# Side-Chain Replacements in a Nanobody Against a Toxin-Binding Domain of *Subtercola boreus*

The target is an Xre/MbcA/ParS-like toxin-binding domain-containing protein from *Subtercola boreus*, a member of an antitoxin family; the chain shown may be one domain of it.

Target sequence: MLTLPVSDPAVMGQVGALLRRRRAVKEYAAALSRARDVVSPAAAAAAQARENLIRVVRDEFGLHTSTQVATLMGSRSPGRSLASGLRTAGRLLFIRRLNAYQYPGFQFDGSGRIRPVIAPLIRLAKERGWDVEDAGLWLLSGTRYLHGDRPVDHLDNPEVVLEAAGEAWAQKW

The binder is a nanobody, a single antibody domain that reaches its target mainly through three loops, CDR1 to CDR3. Residues are numbered sequentially along each chain.

Starting binder sequence: EVQLVESGGGLVQAGESLRLSCAASGSDILFNFVGWYRQPPGKQREGVAAIKGMFGLVYAESVKGRFAISKANAKNTVYLQMNSLRPEDTAVYYCKVAEGRDSYWGQGTQVTVSS

Backbone model:
């Protein structure tokens, strides 16, 4: 979609988000129909909850492909290896999609740098046995450890976010 | 305040299946730690299965391949599907939900497996 400077970029983003949302809902419904005889209602509800959160990430912050991450970070020849290398090194949050990874936009600052909180957050999640995608999606949930605020709105304050995560992920089996 | 109500326990024969349910209120369980624990007669409570967040599944070695934990987030309910039950699975089963460092327990549901 061509970005037009006619009005607020947020308005153009919302239009694009609505169109993508309609298509995503159709694709998701088709997938659920095909799997209905195999997938329990509880599993289908869990998949819907995940998809709702992914939609929030996409609509509010964007989801980037591997090559878009390279471009955003200043690569002159953007390929997929920069993002995948950072992901496997525990330096990027990610969302698993079918046969690719997508990278939440909130983890990058205005200069295209990864926010300092991200690597320590991923390390904490791994130490506590939390899936890294779960950790990234958790940032969208209001938590009592931030007085109801979403951690995603506090990413420029690493201590606050890491302390909240440490409390929220304290339980061991 | 978080409240948990277990159901689905009972008396079954070895090899049969049961499904336990735990309805939670007072907390959204989507990113909470949720788990099933059991206390066999005369023994300490032990972990059976847990979910950390949406994807972090953990099972006791003794139940892997036979039990499956799941969440129905729209119903705020946790399930434990127990297949191929054995007499040693006889226990009171407890649901646990943890919100951070705070843990909440159900009152327990009896599962008895006869040979």
């Amino acid at each position: 979609m061509l970005t037009l400077p006619v009005s607020d970029p947020a308005v153009m983003g919302q239009v694009g988000a609505l169109l993508r949302r309609r298509r995503a809902v159709k694709e998701y419904a088709a997938a659920l129909s095909r799997a209905r005889d195999v997938v329990s209602p509880a599993a289908a509800a869990a998949a819907q909850a995940r998809e709702n959160l992914i939609r929030v990430v996409r609509d509010e912050f964007g989801l980037h492909t591997s090559t878009q991450v390279a471009t955003l970070m200043g690569s002159r020849s953007p390929g997929r290896s920069l993002a995948s290398g950072l992901r496997t090194a525990g330096r990027l949050l990610f969302i698993r999609r079918l046969n690719a990874y997508q990278y939440p936009g909130f983890q990058f600052d205005g200069s295209g740098r990864i926010r300092p909180v991200i690597a320590p957050l991923i390390r904490l999640a791994k130490e506590r046995g939390w899936d890294v995608e779960d950790a990234g999606l958790w940032l969208l949930s209001g938590t009592r450890y931030l007085h109801g605020d979403r951690p995603v709105d506090h990413l420029d304050n690493p201590e606050v976010v890491l302390e909240a995560a440490g409390e929220a992920w304290a339980q061991k089996w | 305040e978080v409240q948990l109500v277990e159901s689905g326990g009972g008396l079954v024969q070895a090899g049969e299946s049961l499904r336990l349910s735990c309805a939670a209120s007072g907390s959204d369980i989507l990113f909470n730690f949720v788990g099933w624990y059991r206390q066999p007669p005369g023994k300490q409570r032990e972990g059976v299965a847990a979910i950390k967040g949406m994807f972090g599944l953990v099972y006791a070695e003794s139940v892997k391949g036979r039990f499956a934990i799941s969440k129905a987030n729209a119903k705020n309910t946790v399930y434990l599907q127990m297949n191929s039950l054995r007499p040693e699975d006889t226990a009171v089963y407890y649901c646990k939900v943890a919100e951070g460092r705070d843990s909440y327990w159900g009152q327990g549901t009896q599962v008895t497996v006869s040979s």

Binding is judged here by scoring the interfaces of predicted structures, so the structures and the outcomes alike are computed, not measured.

The modelled site combines helical and loop surfaces of the target. On one side lie the target's Ala42, Ala49, Arg50 and Leu53, with Leu137 and Trp138 nearby. On the other, a loop runs from Arg128 to Asp131, and the chain's end supplies Gln171, Lys172 and Trp173. Arg144 and Glu167 add charge. In the starting binder, Phe31 of CDR1 packs among Leu53, Leu137 and Trp138, while Phe33 lies against Gln171, Lys172 and Trp173. CDR2 covers the middle: Lys52 hydrogen-bonds to the backbone of Arg128, and Met54 and Phe55 sit near Arg50 and Asp134. In CDR3, Arg101 forms a salt bridge with Glu167, and Asp102 forms one with Arg144.

Each variant below is compared with the template, meaning the best design reached so far.

## 1. A50V

Following A50V, the target is predicted to be bound about as well as by the template, which stays unchanged. Binder residue 50 lies in CDR2, where the alanine packs on the target's Trp173. The valine packs on the same residue. The two side chains are both small and nonpolar, which probably explains why the replacement makes little difference.

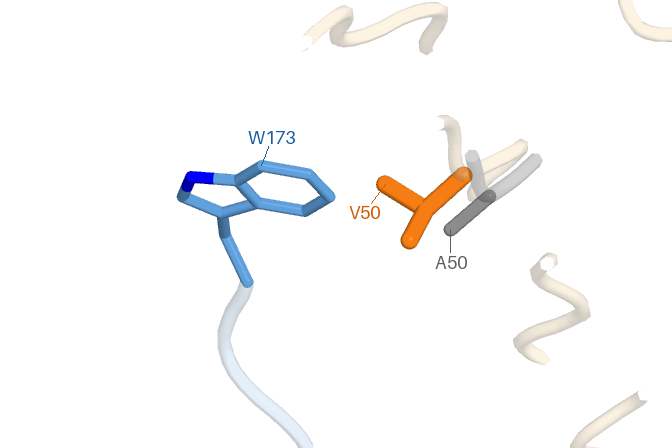
Close-up of A50V with the target's Trp173, showing the old side chain in gray, the new one in orange and the target residue in blue. Each close-up shows one of several predicted models, with close polar atoms joined by dashes; the text counts only contacts that most of the models share.

## 2. A98V

It is A98V whose predicted consequences for binding are reported here: binding worsens, and the template is kept. Binder residue 98 is in CDR3, where alanine packs on the target's Gln171. Valine keeps that contact, but the binder's Phe33 no longer packs on the target's Lys172. The added bulk may fit poorly at this spot, although the contacts alone do not settle the matter.

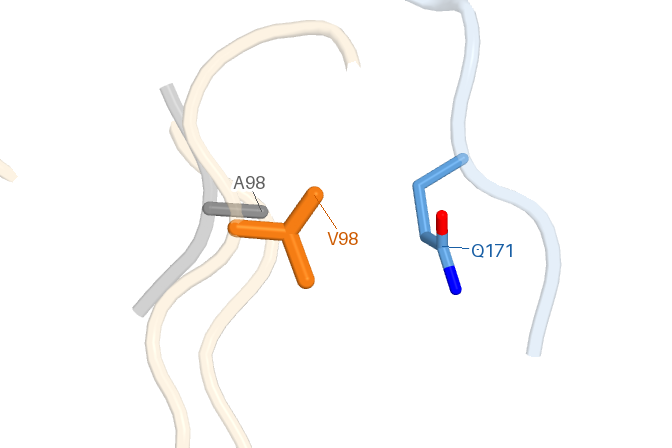
Close-up of A98V with the target's Gln171.

## 3. Y104L

What Y104L produces, where the target is concerned, is binding predicted to be essentially unaltered; the template stands. Tyr104, late in CDR3, makes only marginal contact with the target's Arg144, and Leu104 makes no lasting contact at all. A side chain that contributes so little can presumably be exchanged at little cost.

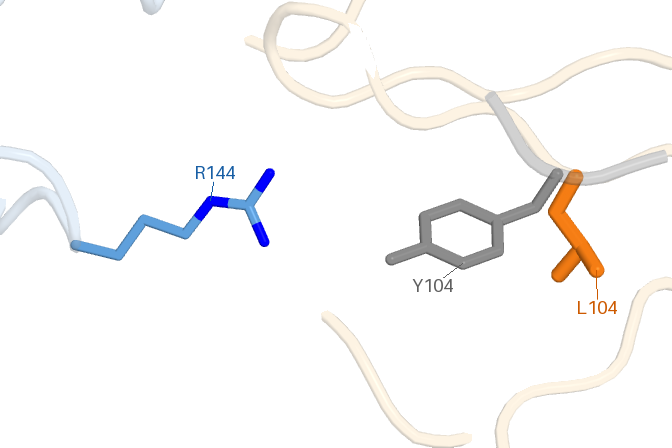
Close-up of Y104L with the target's Arg144.

## 4. V58E

The V58E variant's predicted binding to the target parallels that of the template, which is not replaced. Val58, in CDR2, packs on the target's Trp173. Glu58 still packs there and adds a hydrogen bond to the same tryptophan, while the binder's Ala72, in the framework, loses its contact with the target's Ala42. The new polar contact may roughly offset the loss of a purely nonpolar side chain.

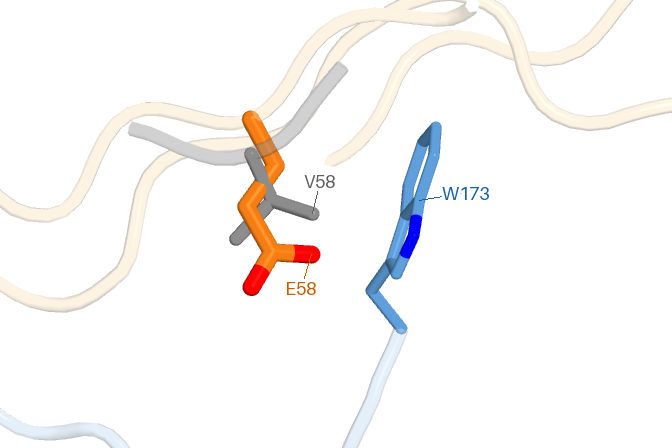
Close-up of V58E with the target's Trp173.

## 5. F33H and G100Q

Looked at together, F33H and G100Q are predicted to reduce binding by a large margin, so the template is retained. In the template, Phe33 of CDR1 packs on the target's Gln171, Lys172 and Trp173, and Gly100 of CDR3 hydrogen-bonds through its backbone to Gln171. Neither new side chain is placed reliably in the model, so their contacts cannot be read. Histidine is smaller and more polar than phenylalanine, and glutamine is far bulkier than glycine; either change could be harmful, and this variant cannot separate them.

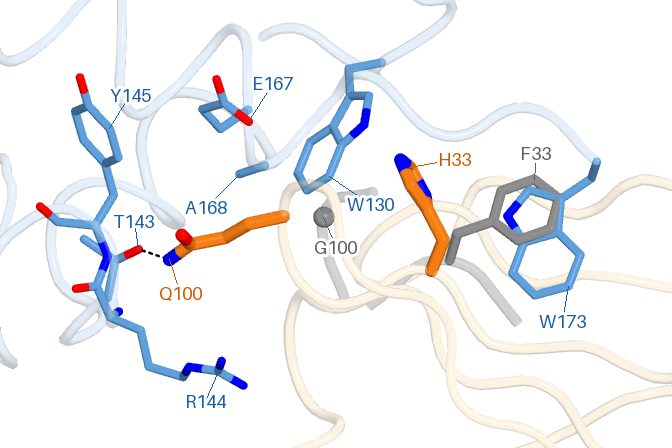
Close-up of F33H and G100Q with the target's Trp130, Thr143, Arg144, Tyr145, Glu167, Ala168 and Trp173.

## 6. Y59L

Assessed with Y59L, the binder is predicted to perform like the template, which carries forward as it was. Residue 59, in CDR2, has no lasting contact with the target as either tyrosine or leucine. Small shifts appear nearby: the binder's Met54 gains the target's Ala49 and loses Leu137, and Phe55 loses Asp131. The similar result is consistent with a side chain that lies outside the interface.

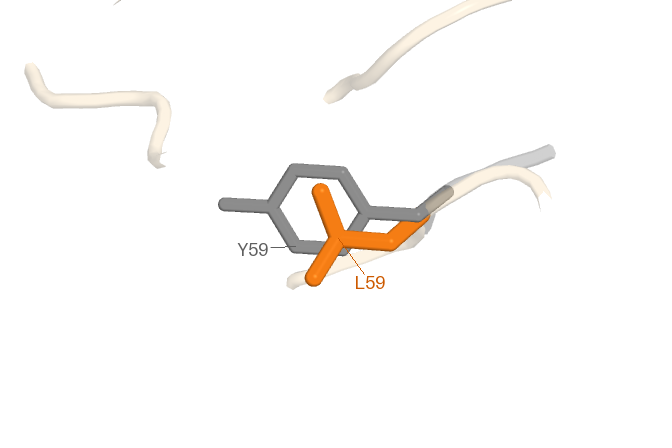
Close-up of Y59L, where no target residue is close enough to be drawn.

## 7. V58L

Following V58L, the target is predicted to be bound about as well as by the template, and the template remains. Val58 of the binder packs on the target's Trp173, and so does Leu58. One nonpolar side chain stands in for another, and the leucine's extra carbon brings no new contact, which fits the lack of any clear change.

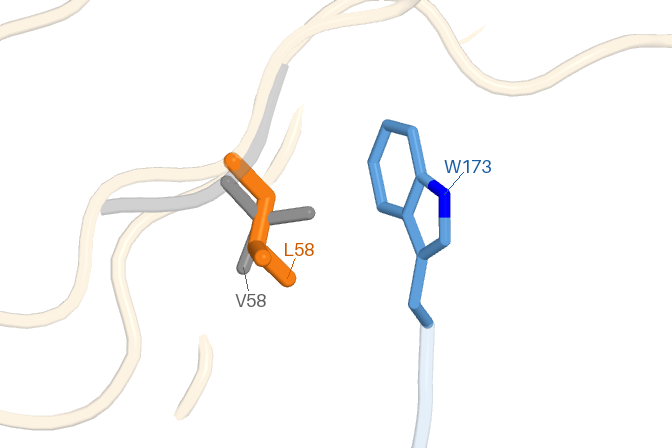
Close-up of V58L with the target's Trp173.

## 8. F33R

It is F33R whose consequences for binding are predicted here: binding worsens, and the template is kept. Phe33 packs on the target's Gln171, Lys172 and Trp173. Arg33 gains a good deal, with side-chain hydrogen bonds to the backbone of Arg128, Gly129 and Gln171 and packing on Trp130 and Trp173. Elsewhere, however, the binder's Phe31 loses Leu137 and Trp138. The nonpolar aromatic ring at position 33 may be worth more than the new polar contacts. More hydrogen bonds in a model need not mean a better predicted interface.

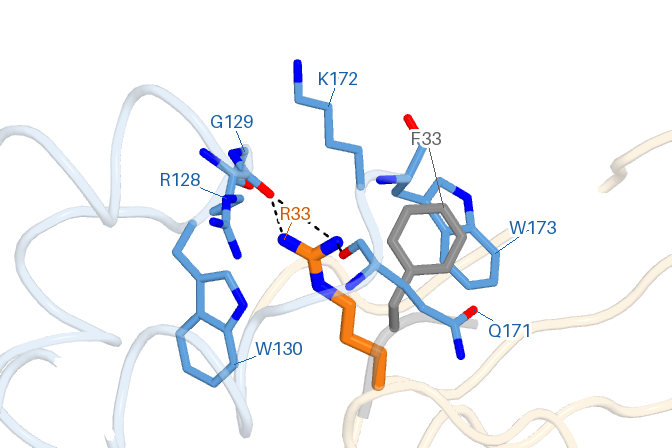
Close-up of F33R with the target's Arg128, Gly129, Trp130, Gln171, Lys172 and Trp173.

## 9. G53P

What G53P produces, where the target is concerned, is weaker predicted binding, so the template does not change. Gly53, in CDR2, only grazes the target's Trp130 and Asp134. Pro53 packs on Trp130, and the neighbouring Met54 reaches Asp134 and Trp138. In exchange, the binder's Phe31 loses Leu137, Phe33 loses Lys172 and Phe55 loses Asp131. Proline is rigid where glycine is flexible, so the loop may be unable to keep its preferred shape.

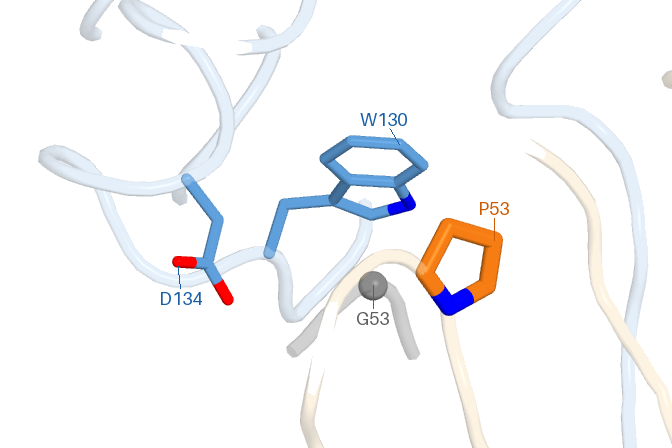
Close-up of G53P with the target's Trp130 and Asp134.

## 10. M54L

The M54L variant's binding to the target is predicted to parallel the template's, and the template is not replaced. Met54, in CDR2, packs on the target's Arg50, Leu53 and Leu137, and its backbone hydrogen-bonds to Asp134. Leu54 keeps the backbone bond and packs on Arg50 and Asp134, but leaves the two leucines. Around it, the binder's Phe55 gains Ala46 and loses Asp131 and Glu133, while Phe33 loses Lys172. Methionine and leucine are both nonpolar and similar in size, which may be why the exchange is tolerated.

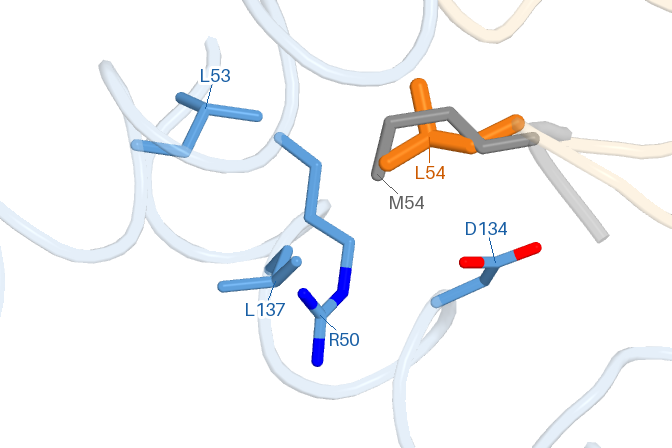
Close-up of M54L with the target's Arg50, Leu53, Asp134 and Leu137.

## 11. K52R

Looked at next, K52R is predicted to enhance binding, and the variant becomes the new template. Lys52, in CDR2, hydrogen-bonds through its side chain to the backbone of the target's Arg128 and packs on Trp130. Arg52 keeps both contacts and adds a hydrogen bond to the backbone of Gly129, as well as packing on that glycine. Some contacts nearby are lost, among them Met54 with Leu137 and Phe55 with Asp131 and Glu133. Arginine's larger head group can form more hydrogen bonds than lysine's, which probably suits this loop.

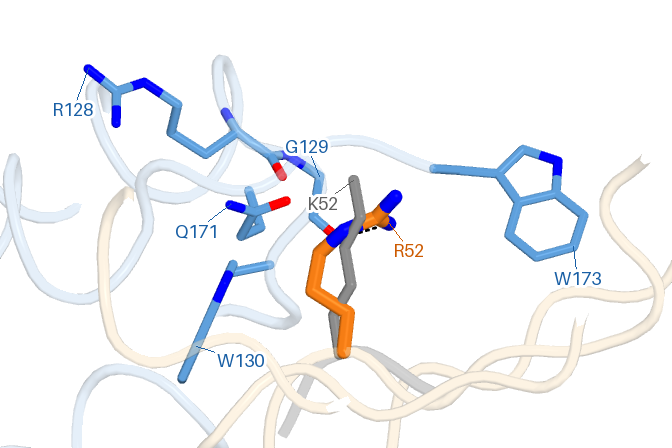
Close-up of K52R with the target's Arg128, Gly129, Trp130, Gln171 and Trp173.

## 12. V58I

Assessed with V58I, the binder is predicted to outperform the template and takes its place, with Arg52 retained. Val58 packs on the target's Trp173, and Ile58 does the same. In addition, the binder's framework residue Tyr37 now packs on that tryptophan. Isoleucine adds a carbon while keeping valine's branch next to the backbone, which leucine lacks; that shape may explain the gain, though V58L was tried before Arg52 was in place.

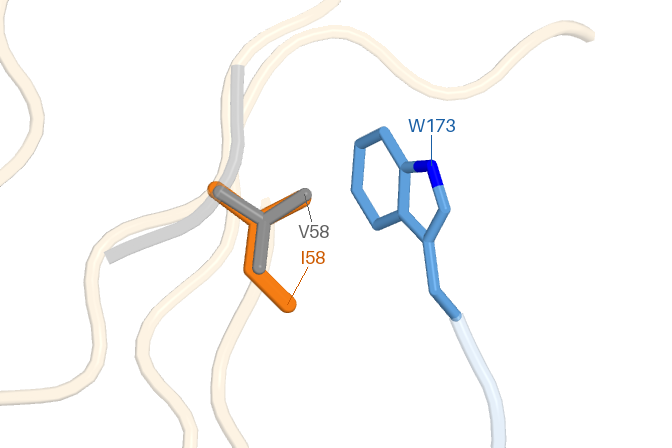
Close-up of V58I with the target's Trp173.

## 13. L30R

Following L30R, the target is predicted to be bound worse than by the template, which is kept. Leu30, in CDR1, touches the target's Ala49 only lightly, and Arg30 touches Leu53 just as lightly. The binder's Arg52 even gains a hydrogen bond to the backbone of Gly129. The contacts therefore do not explain the decline.

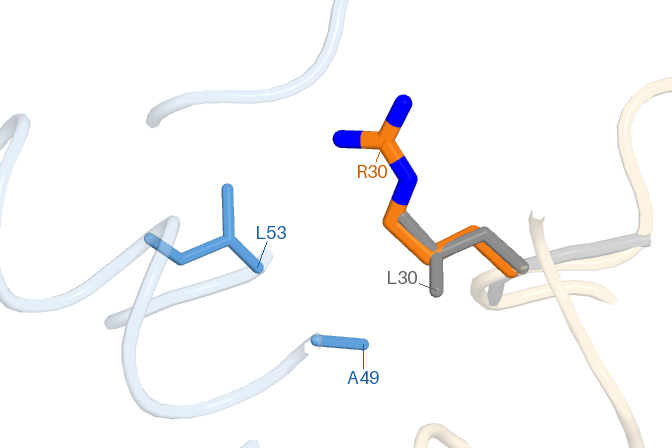
Close-up of L30R with the target's Ala49 and Leu53.

## 14. F55S and S103D

It is F55S and S103D, made together, whose consequences for binding are predicted here: binding improves, and the pair enters the template. In CDR2, Phe55 packs on the target's Arg50, Asp131 and Asp134. Ser55 gives up that packing and hydrogen-bonds to Asp134 through both its backbone and its side chain. In CDR3, Ser103 hydrogen-bonds to the target's Gln171, whereas Asp103 has no lasting contact. A small polar residue may suit the charged surroundings of position 55 better than a large aromatic one, but the two replacements are not tested apart, so neither can be given the credit.

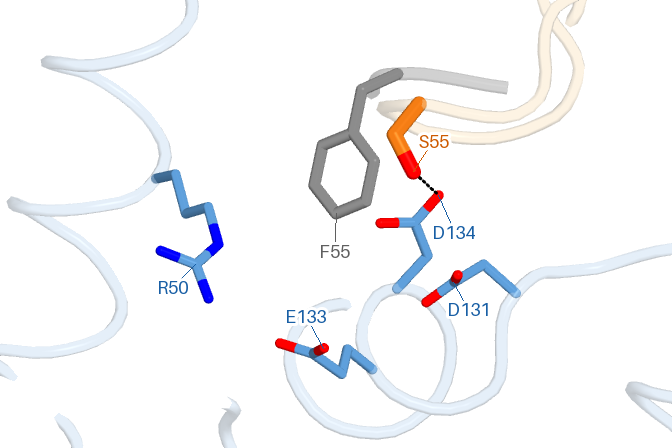
Close-up of F55S with the target's Arg50, Asp131, Glu133 and Asp134.

## 15. L30Y

What L30Y produces, where the target is concerned, is weaker predicted binding, and the template stays as it is. Leu30 only brushes the target's Ala49 and Leu53. Tyr30 packs on both and adds a side-chain hydrogen bond to the backbone of Ala49. The local contacts thus grow while the prediction falls, and nothing in them accounts for the loss.

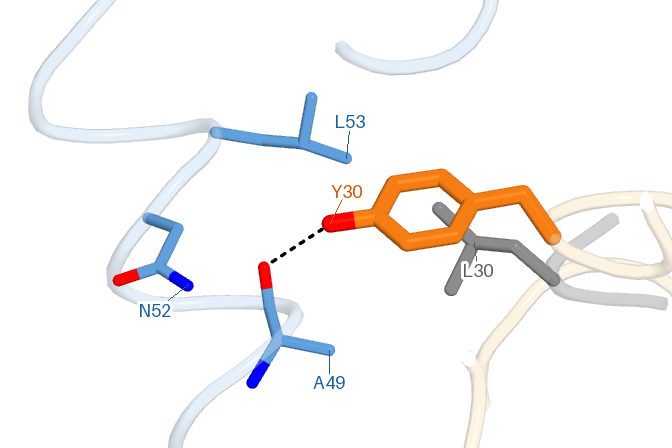
Close-up of L30Y with the target's Ala49, Asn52 and Leu53.

## 16. R52N

The R52N variant's predicted binding to the target falls short of the template's, so Arg52 is kept. Arg52 hydrogen-bonds to the backbone of the target's Arg128 and Gln171 and packs on Gly129 and Trp130. Asn52 hydrogen-bonds to the backbone of Arg128 and Gly129 and to Trp130, but loses Gln171 and the packing. The shorter side chain probably covers too little of this surface.

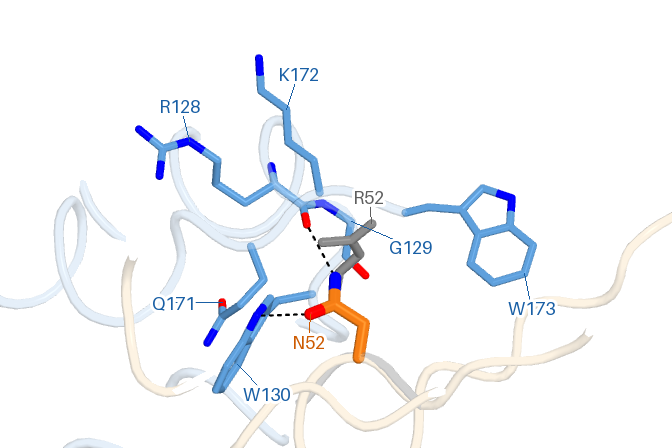
Close-up of R52N with the target's Arg128, Gly129, Trp130, Gln171, Lys172 and Trp173.

## The final design

The best design carries K52R, V58I, F55S and S103D, and is predicted to bind far better than the starting binder.

Final binder sequence: EVQLVESGGGLVQAGESLRLSCAASGSDILFNFVGWYRQPPGKQREGVAAIRGMSGLIYAESVKGRFAISKANAKNTVYLQMNSLRPEDTAVYYCKVAEGRDDYWGQGTQVTVSS

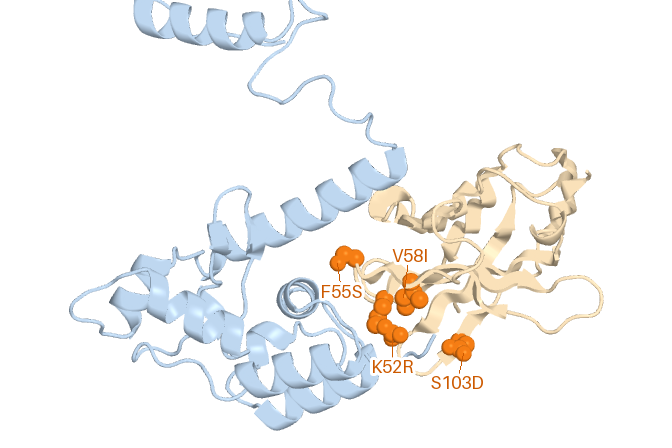
The whole final complex, with the target in pale blue, the binder in pale orange and the side chains that differ from the start as orange spheres.

## What this target wants from a binder

The predictions favor a nonpolar patch facing the target's Trp173. Phenylalanine at binder position 33 is preferred to arginine, and histidine there was part of a pair that did much worse. At position 58, valine, leucine and glutamate score about alike, and isoleucine is the one replacement predicted to help. Position 50 accepts alanine or valine.

Beside this patch, the loop around the target's Arg128 to Trp130 favors a long, positively charged side chain at position 52. Arginine is predicted to do better than either lysine or asparagine, combining hydrogen bonds to the target's backbone with packing.

Near the target's Asp134, a nonpolar residue at position 54 serves well, whether methionine or leucine. Serine at 55 looks promising, but it was tested only alongside aspartate at 103, so its own share is unknown. In CDR3, the salt bridges from Arg101 to Glu167 and from Asp102 to Arg144 persist in the final model; neither residue was varied, so their value is inferred from the contacts alone.

The predictions advise against valine at 98, proline at 53, and arginine or tyrosine at 30. Glutamine at 100 is also suspect, though it was tried only together with histidine at 33. Positions 59 and 104 tolerate leucine and appear to matter little. Finally, added contacts are an unreliable guide by themselves: F33R, G53P and L30Y all gain some, yet each is predicted to bind worse.